The starting design was a 76-residue minibinder against a GDSL esterase/lipase from Triticinae. The structures and effects described here were predicted by computer and judged at the binding interface, not measured.

Target sequence: MTVKKNVHIIDLYTAFTSIVDHAPGKGSDLSKQFKRKLSPCCESLDSNGYCGQQGESSLELLYTVCDKSDKFFYWDDMHPTYAGWEAIMKQLEKPLKEFVDQD

Starting design: LKRRKYIIIVRIPKNSFFELPEELKDKISVKVEPPLKGDDGKFITFRFEVDDDDEFFRNLMLILRSLPTNIREPLQ

The predicted pose of the binder on its target:
Amino acid sequence: MTVKKNVHIIDLYTAFTSIVDHAPGKGSDLSKQFKRKLSPCCESLDSNGYCGQQGESSLELLYTVCDKSDKFFYWDDMHPTYAGWEAIMKQLEKPLKEFVDQD
Amino acid sequence: LKRRKYIIIVRIPKNSFFELPEELKDKISVKVEPPLKGDDGKFITFRFEVDDDDEFFRNLMLILRSLPTNIREPLQ
Repeated sequence: MTVKKNVHIIDLYTAFTSIVDHAPGKGSDLSKQFKRKLSPCCESLDSNGYCGQQGESSLELLYTVCDKSDKFFYWDDMHPTYAGWEAIMKQLEKPLKEFVDQD
Repeated sequence: LKRRKYIIIVRIPKNSFFELPEELKDKISVKVEPPLKGDDGKFITFRFEVDDDDEFFRNLMLILRSLPTNIREPLQ
């Protein structure tokens, strides 16, 4: 007999798509807060570059940073902003608390 | 004294690089699991063993924040 009461599954992909898979102005309140759901706040100007890449001179722009990061879901190509993660965690919070509180 | 561990299974898009934060490498074991039933090769499934203690939610958040999530493909 096998008991798996200490195992919890997080479908992080579905958590992300529940926020970003909506047109502007659509979706839950968590989704609607983001004006830019797929475009990152920090963008490299070079297709092979990265957010924060230092140039060889002070006149060289290698990346841009948006004005209001809390309106963007993504910080860069791979990571949500702080607000983005808050929205993800708010979706996960109730199931996680129920999992931890089960006795 | 709690010695129990929670098993957290996380599904993310495939083709992601992952490195556990340095502060957690001594505390958390991680390994790749077979895909969940119904996946068609588009996801990676990780298995984390996380201590059942007062730091559980903090440690879980640090784990989740370290995972790359490349879902920037246009959604309809």

The binder's first strand paired with the target's backbone from Asn6 to Tyr13, and binder Arg11 formed a salt bridge with target Asp11. Its second helix lay against target Trp85, Met89, Leu96 and Val100. The following loop and third helix reached target Phe16, Leu38, Tyr74, Asp77 and Met78. Each step made substitutions in the template, the best design up to that point.

## Step 1: Met61→Phe

Binder Met61, in the second helix, had no steady target contact. With Phe in its place, engagement was predicted to be preserved, and the template stayed. The ring rested on target Trp85 and Met89, but this extra hydrophobic contact brought no evident benefit.

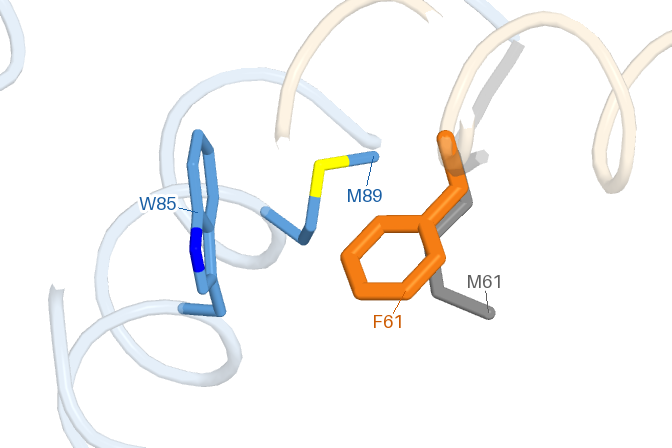
Met61→Phe beside target Trp85 and Met89, with the old side chain gray, the new one orange and target residues blue. Dashes in these pictures mark polar contacts in a single prediction; the text follows the consensus of the predictions, so the two can differ.

## Step 2: Phe57→Gln

Binder Phe57, in the same helix, lay against target Leu96, Lys97 and Val100. Predicted binding for the Gln variant was weaker than for the template, so Phe stayed. No reliable pose emerged. A polar amide was probably a poor partner for this largely nonpolar patch.

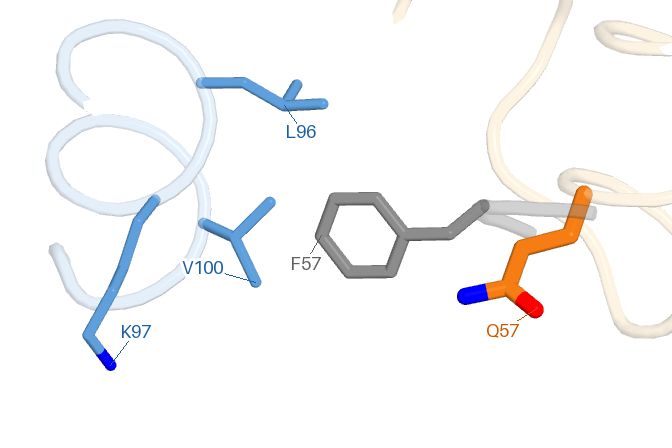
Phe57→Gln with target Leu96, Lys97 and Val100.

## Step 3: Ile12→Ser

Binder Ile12, in the first strand, packed against target Leu12. With Ser there, the target was modelled as better engaged, and the variant became the template. Ser only grazed Leu12, while binder Ile71 gained contact with target Tyr74. A smaller side chain may have let the binder settle differently, though the contacts gave no clear explanation.

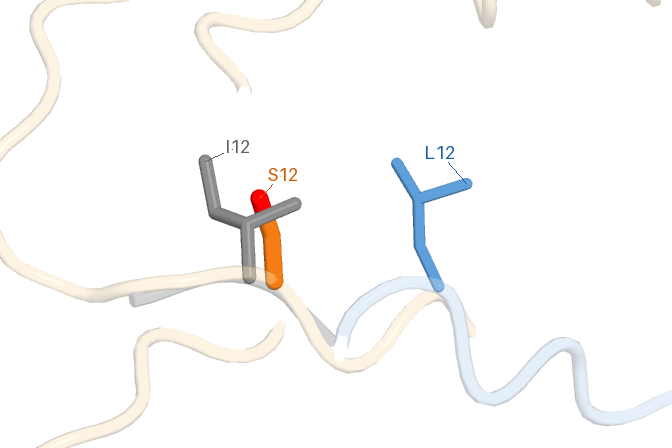
Ile12→Ser beside target Leu12.

## Step 4: Arg4→Lys/Ile71→Arg

Binder Arg4, in the opening loop, had no steady contact, while Ile71, in the third helix, touched target Tyr74. The pair was predicted to impair engagement and was dropped. Lys4 brushed target Asp103. Arg71 kept the Tyr74 contact, hydrogen-bonded to the backbones of target Leu38 and Asp77, and formed a salt bridge with Asp77. These added bonds left the decline unexplained.

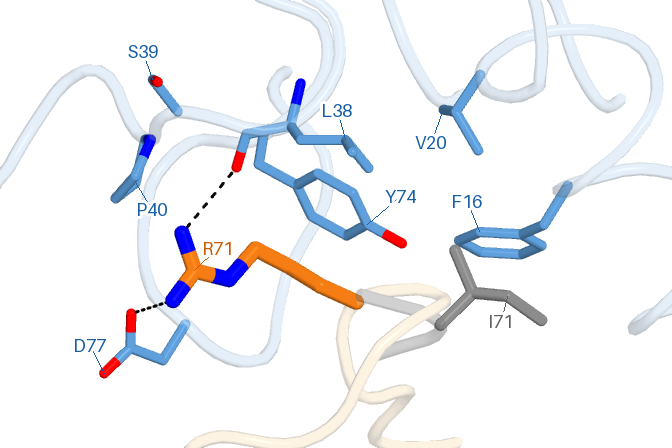
Ile71→Arg among target Leu38, Pro40, Tyr74 and Asp77.

## Step 5: Ile71→Arg

Binder Ile71, resting on target Tyr74, was replaced on its own. Computed binding was weaker than for the template, which was kept. Arg made the same bonds as before and also touched target Pro40, while binder Gln76 gained a hydrogen bond to target Tyr13. The cost of stripping water from charged groups may have outweighed the new bonds in this template.

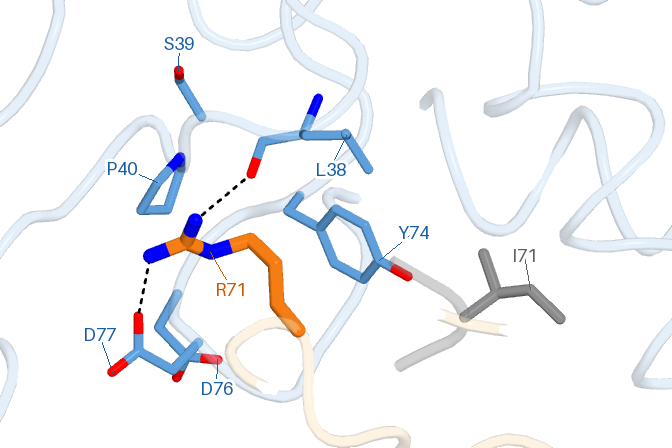
Ile71→Arg near target Leu38, Tyr74 and Asp77, with the old binder laid onto the new pose.

## Step 6: Leu67→Met/Arg72→Met

Binder Leu67, in the loop after the second helix, touched target Leu12, and Arg72, in the third helix, touched target Leu38. With both methionines, the target was modelled as about equally well engaged, and the template stayed. Met67 barely reached Leu12, while Met72 kept the Leu38 contact, suggesting that a charge was dispensable at position 72.

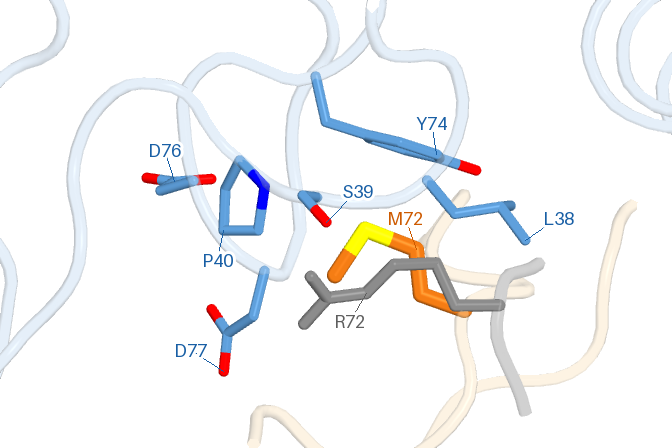
Arg72→Met near target Leu38, Tyr74 and Asp77.

## Step 7: Arg4→Pro/Arg72→Ile

Binder Arg4 had no steady partner, and Arg72 leaned on target Leu38. Engagement was predicted to suffer, so neither substitution was kept. Pro4 grazed target Asn6, Ile72 made only glancing contact with target Leu38 and Asp77, and binder Leu64 lost target Trp85. Either the rigid proline or the shorter, branched isoleucine could have been responsible.

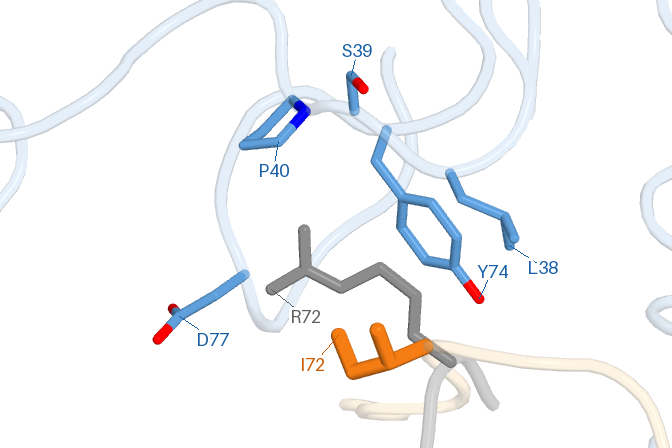
Arg72→Ile near target Leu38 and Asp77.

## Step 8: Arg72→Lys

Here only binder Arg72, the neighbor of target Leu38, changed. Predicted binding was about level with the template, which stayed. Lys still lay against Leu38, consistent with a long, flexible side chain being sufficient here.

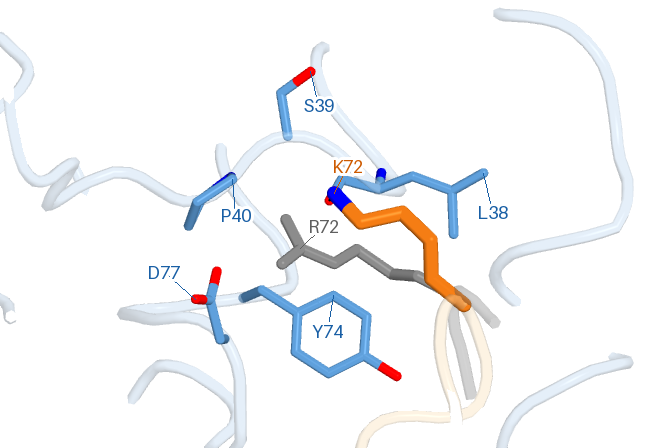
Arg72→Lys near target Leu38, Pro40 and Tyr74.

## Step 9: Lys5→Arg/Val10→Ala

In the binder's first strand, Lys5 made a backbone hydrogen bond to target Asn6, and Val10 packed against target Leu12. With both replaced, the target was modelled as less well engaged, and the pair was dropped. The pose was uncertain. Alanine offers less nonpolar surface and favors strands less than valine, a plausible cause, although neither substitution was tested alone.

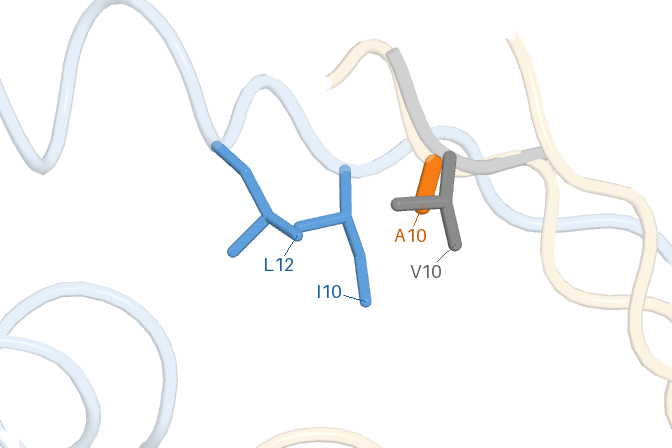
Val10→Ala beside target Ile10 and Leu12.

## Step 10: Thr69→Tyr/Arg72→Val

Binder Thr69, in the loop before the third helix, touched target Phe16 and hydrogen-bonded to the backbone of target Met78, while Arg72 touched target Leu38. Engagement was predicted to be severely impaired, and the template stayed. No dependable pose was found. Tyrosine may have been too bulky to replace threonine, and valine is short and poorly suited to helices, but their effects could not be separated.

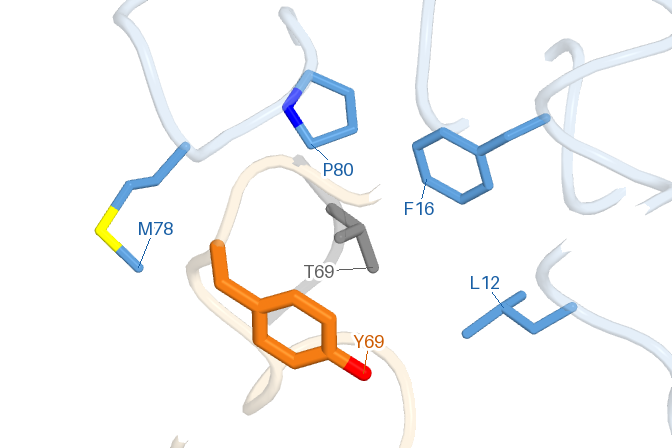
Thr69→Tyr near target Leu12, Phe16, Met78 and Pro80, with the variant laid onto the earlier design's pose.

## Step 11: Pro68→Ser

Binder Pro68, in the same loop, rested on target Met78. Computed binding was stronger for the Ser variant, which became the template. Ser hydrogen-bonded to target His79. Binder Leu67 gained contact with target Phe16 and Trp85, while Leu64 lost target Ile10 and Trp85. The new bond and a more flexible backbone probably helped the loop fit.

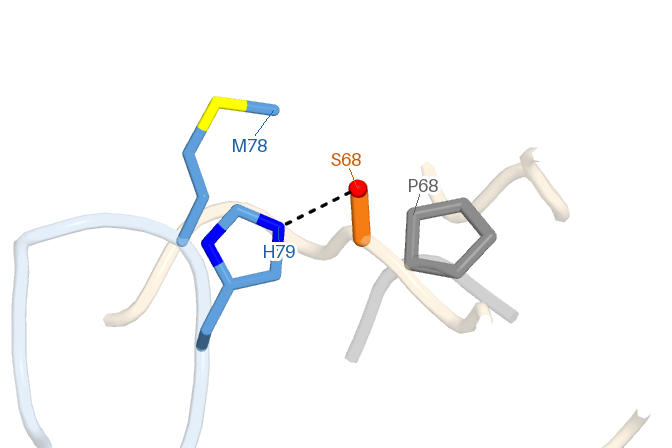
Pro68→Ser beside target Met78 and His79.

## Step 12: Ile71→Asp

Binder Ile71 now touched target Tyr74 and Asp77 and shared a backbone hydrogen bond with the latter. With Asp there, the target was predicted to be engaged about as well, and the template stayed. The new residue barely reached Tyr74, suggesting that isoleucine's contacts had contributed little.

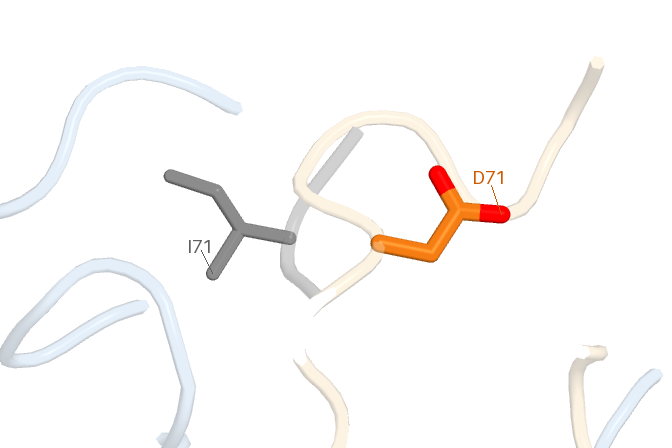
Ile71→Asp, with the old binder laid onto the new pose and no target residue close enough to draw.

## Step 13: Arg4→Tyr/Phe57→Met

Binder Arg4 still lacked a steady contact, and Phe57 lay on target Leu96 and Val100. Engagement was expected to be preserved, and the template stayed. Tyr4 found no lasting partner, and Met57 retained only Leu96. Compared with glutamine earlier, this suggested that position 57 needed hydrophobicity more than a ring.

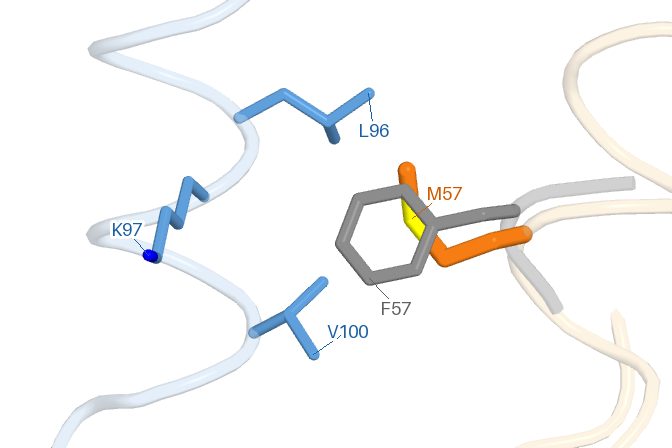
Phe57→Met with target Leu96, Lys97 and Val100.

## Step 14: Ile71→Arg/Pro74→Phe

In the binder's third helix, Ile71 contacted target Tyr74 and Asp77, while Pro74 only skimmed target Val20 and Asp21. Predicted binding was stronger, and the double variant became the template. Arg71 again bonded to target Leu38 and Asp77. Phe74 spread across target Tyr13, Phe16, Thr17, Val20 and Leu38, and binder Arg65 gained a salt bridge with target Glu86. Covering that mostly nonpolar patch and removing a helical proline plausibly helped. However, Phe74 was never tested alone, and Arg71's earlier setbacks preceded Ser68, so the credit belonged to the pair.

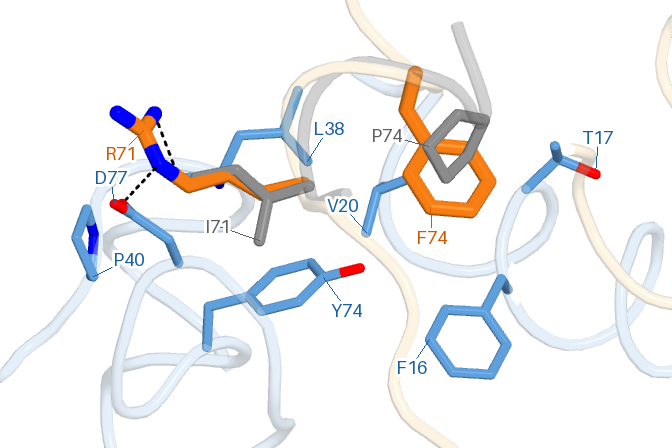
Ile71→Arg/Pro74→Phe among target Phe16, Thr17, Val20, Leu38, Tyr74 and Asp77.

## Step 15: Arg65→Ser

Binder Arg65, in the second helix, lay on target Trp85 and formed the salt bridge with Glu86. With Ser in place, modelled engagement was about the same, and the template stayed. Ser still touched Trp85, so the lost salt bridge had apparently added little.

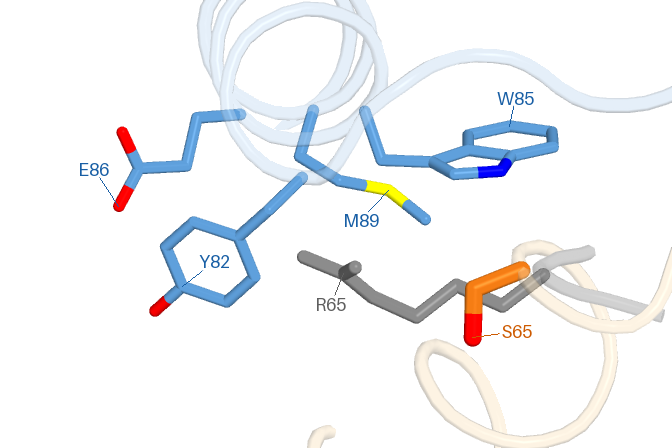
Arg65→Ser beside target Trp85 and Glu86.

## Step 16: Tyr6→Leu/Ile7→Pro

In the binder's first strand, Tyr6 touched target Asn6 and Phe99, while Ile7 touched target Val7 and made backbone hydrogen bonds with Asn6 and His8. Engagement was predicted to hold steady, and the template stayed. Leu6 met Phe99 and Val100. Pro7, lacking a backbone NH, lost the Asn6 bond but kept Val7 and His8. New packing, including binder Leu36 on target Ile9, may have compensated.

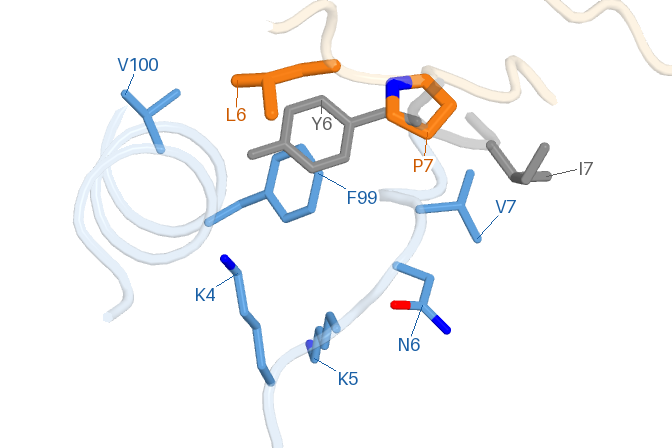
Tyr6→Leu/Ile7→Pro near target Asn6, Val7, Phe99 and Val100.

## The resulting design

The best design came from step 14 and carried Ile12→Ser/Pro68→Ser/Ile71→Arg/Pro74→Phe. It was predicted to bind far better than the start, with a confidently modelled interface.

Final sequence: LKRRKYIIIVRSPKNSFFELPEELKDKISVKVEPPLKGDDGKFITFRFEVDDDDEFFRNLMLILRSLSTNRREFLQ

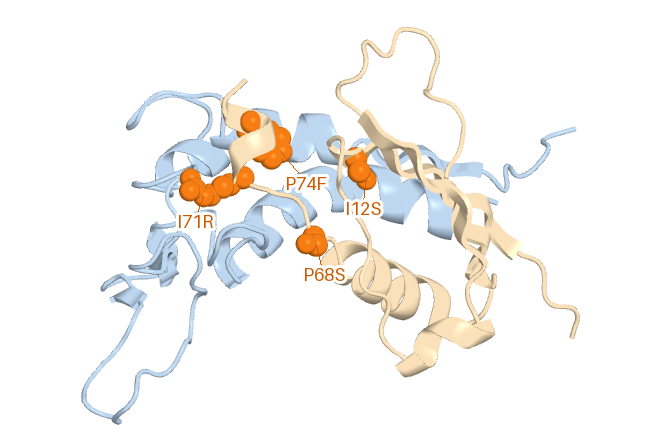
The final complex, with the target pale blue, the binder pale orange and side chains that differ from the start as orange spheres.

The predictions favored a binder that paired with the target's strand through positions 7, 9 and 11, with Val10 against target Leu12 and a small serine at 12. Hydrophobic side chains at binder positions 56, 57, 60 and 64 covered target Ile10, Met89, Leu96, Phe99 and Val100. In the loop, the preferred combination was Ser68 with Thr69, which bonded to target Met78. In the third helix, it was Arg71 toward target Asp77 together with an aromatic ring at 74 against target Phe16 and Val20, while long, unbranched residues suited 72.

The predictions argued against polar glutamine at 57 and against adding Arg71 without the loop and helix changes. Ala10, Tyr69 and branched residues at 72 also warranted caution, though each appeared only in a double substitution.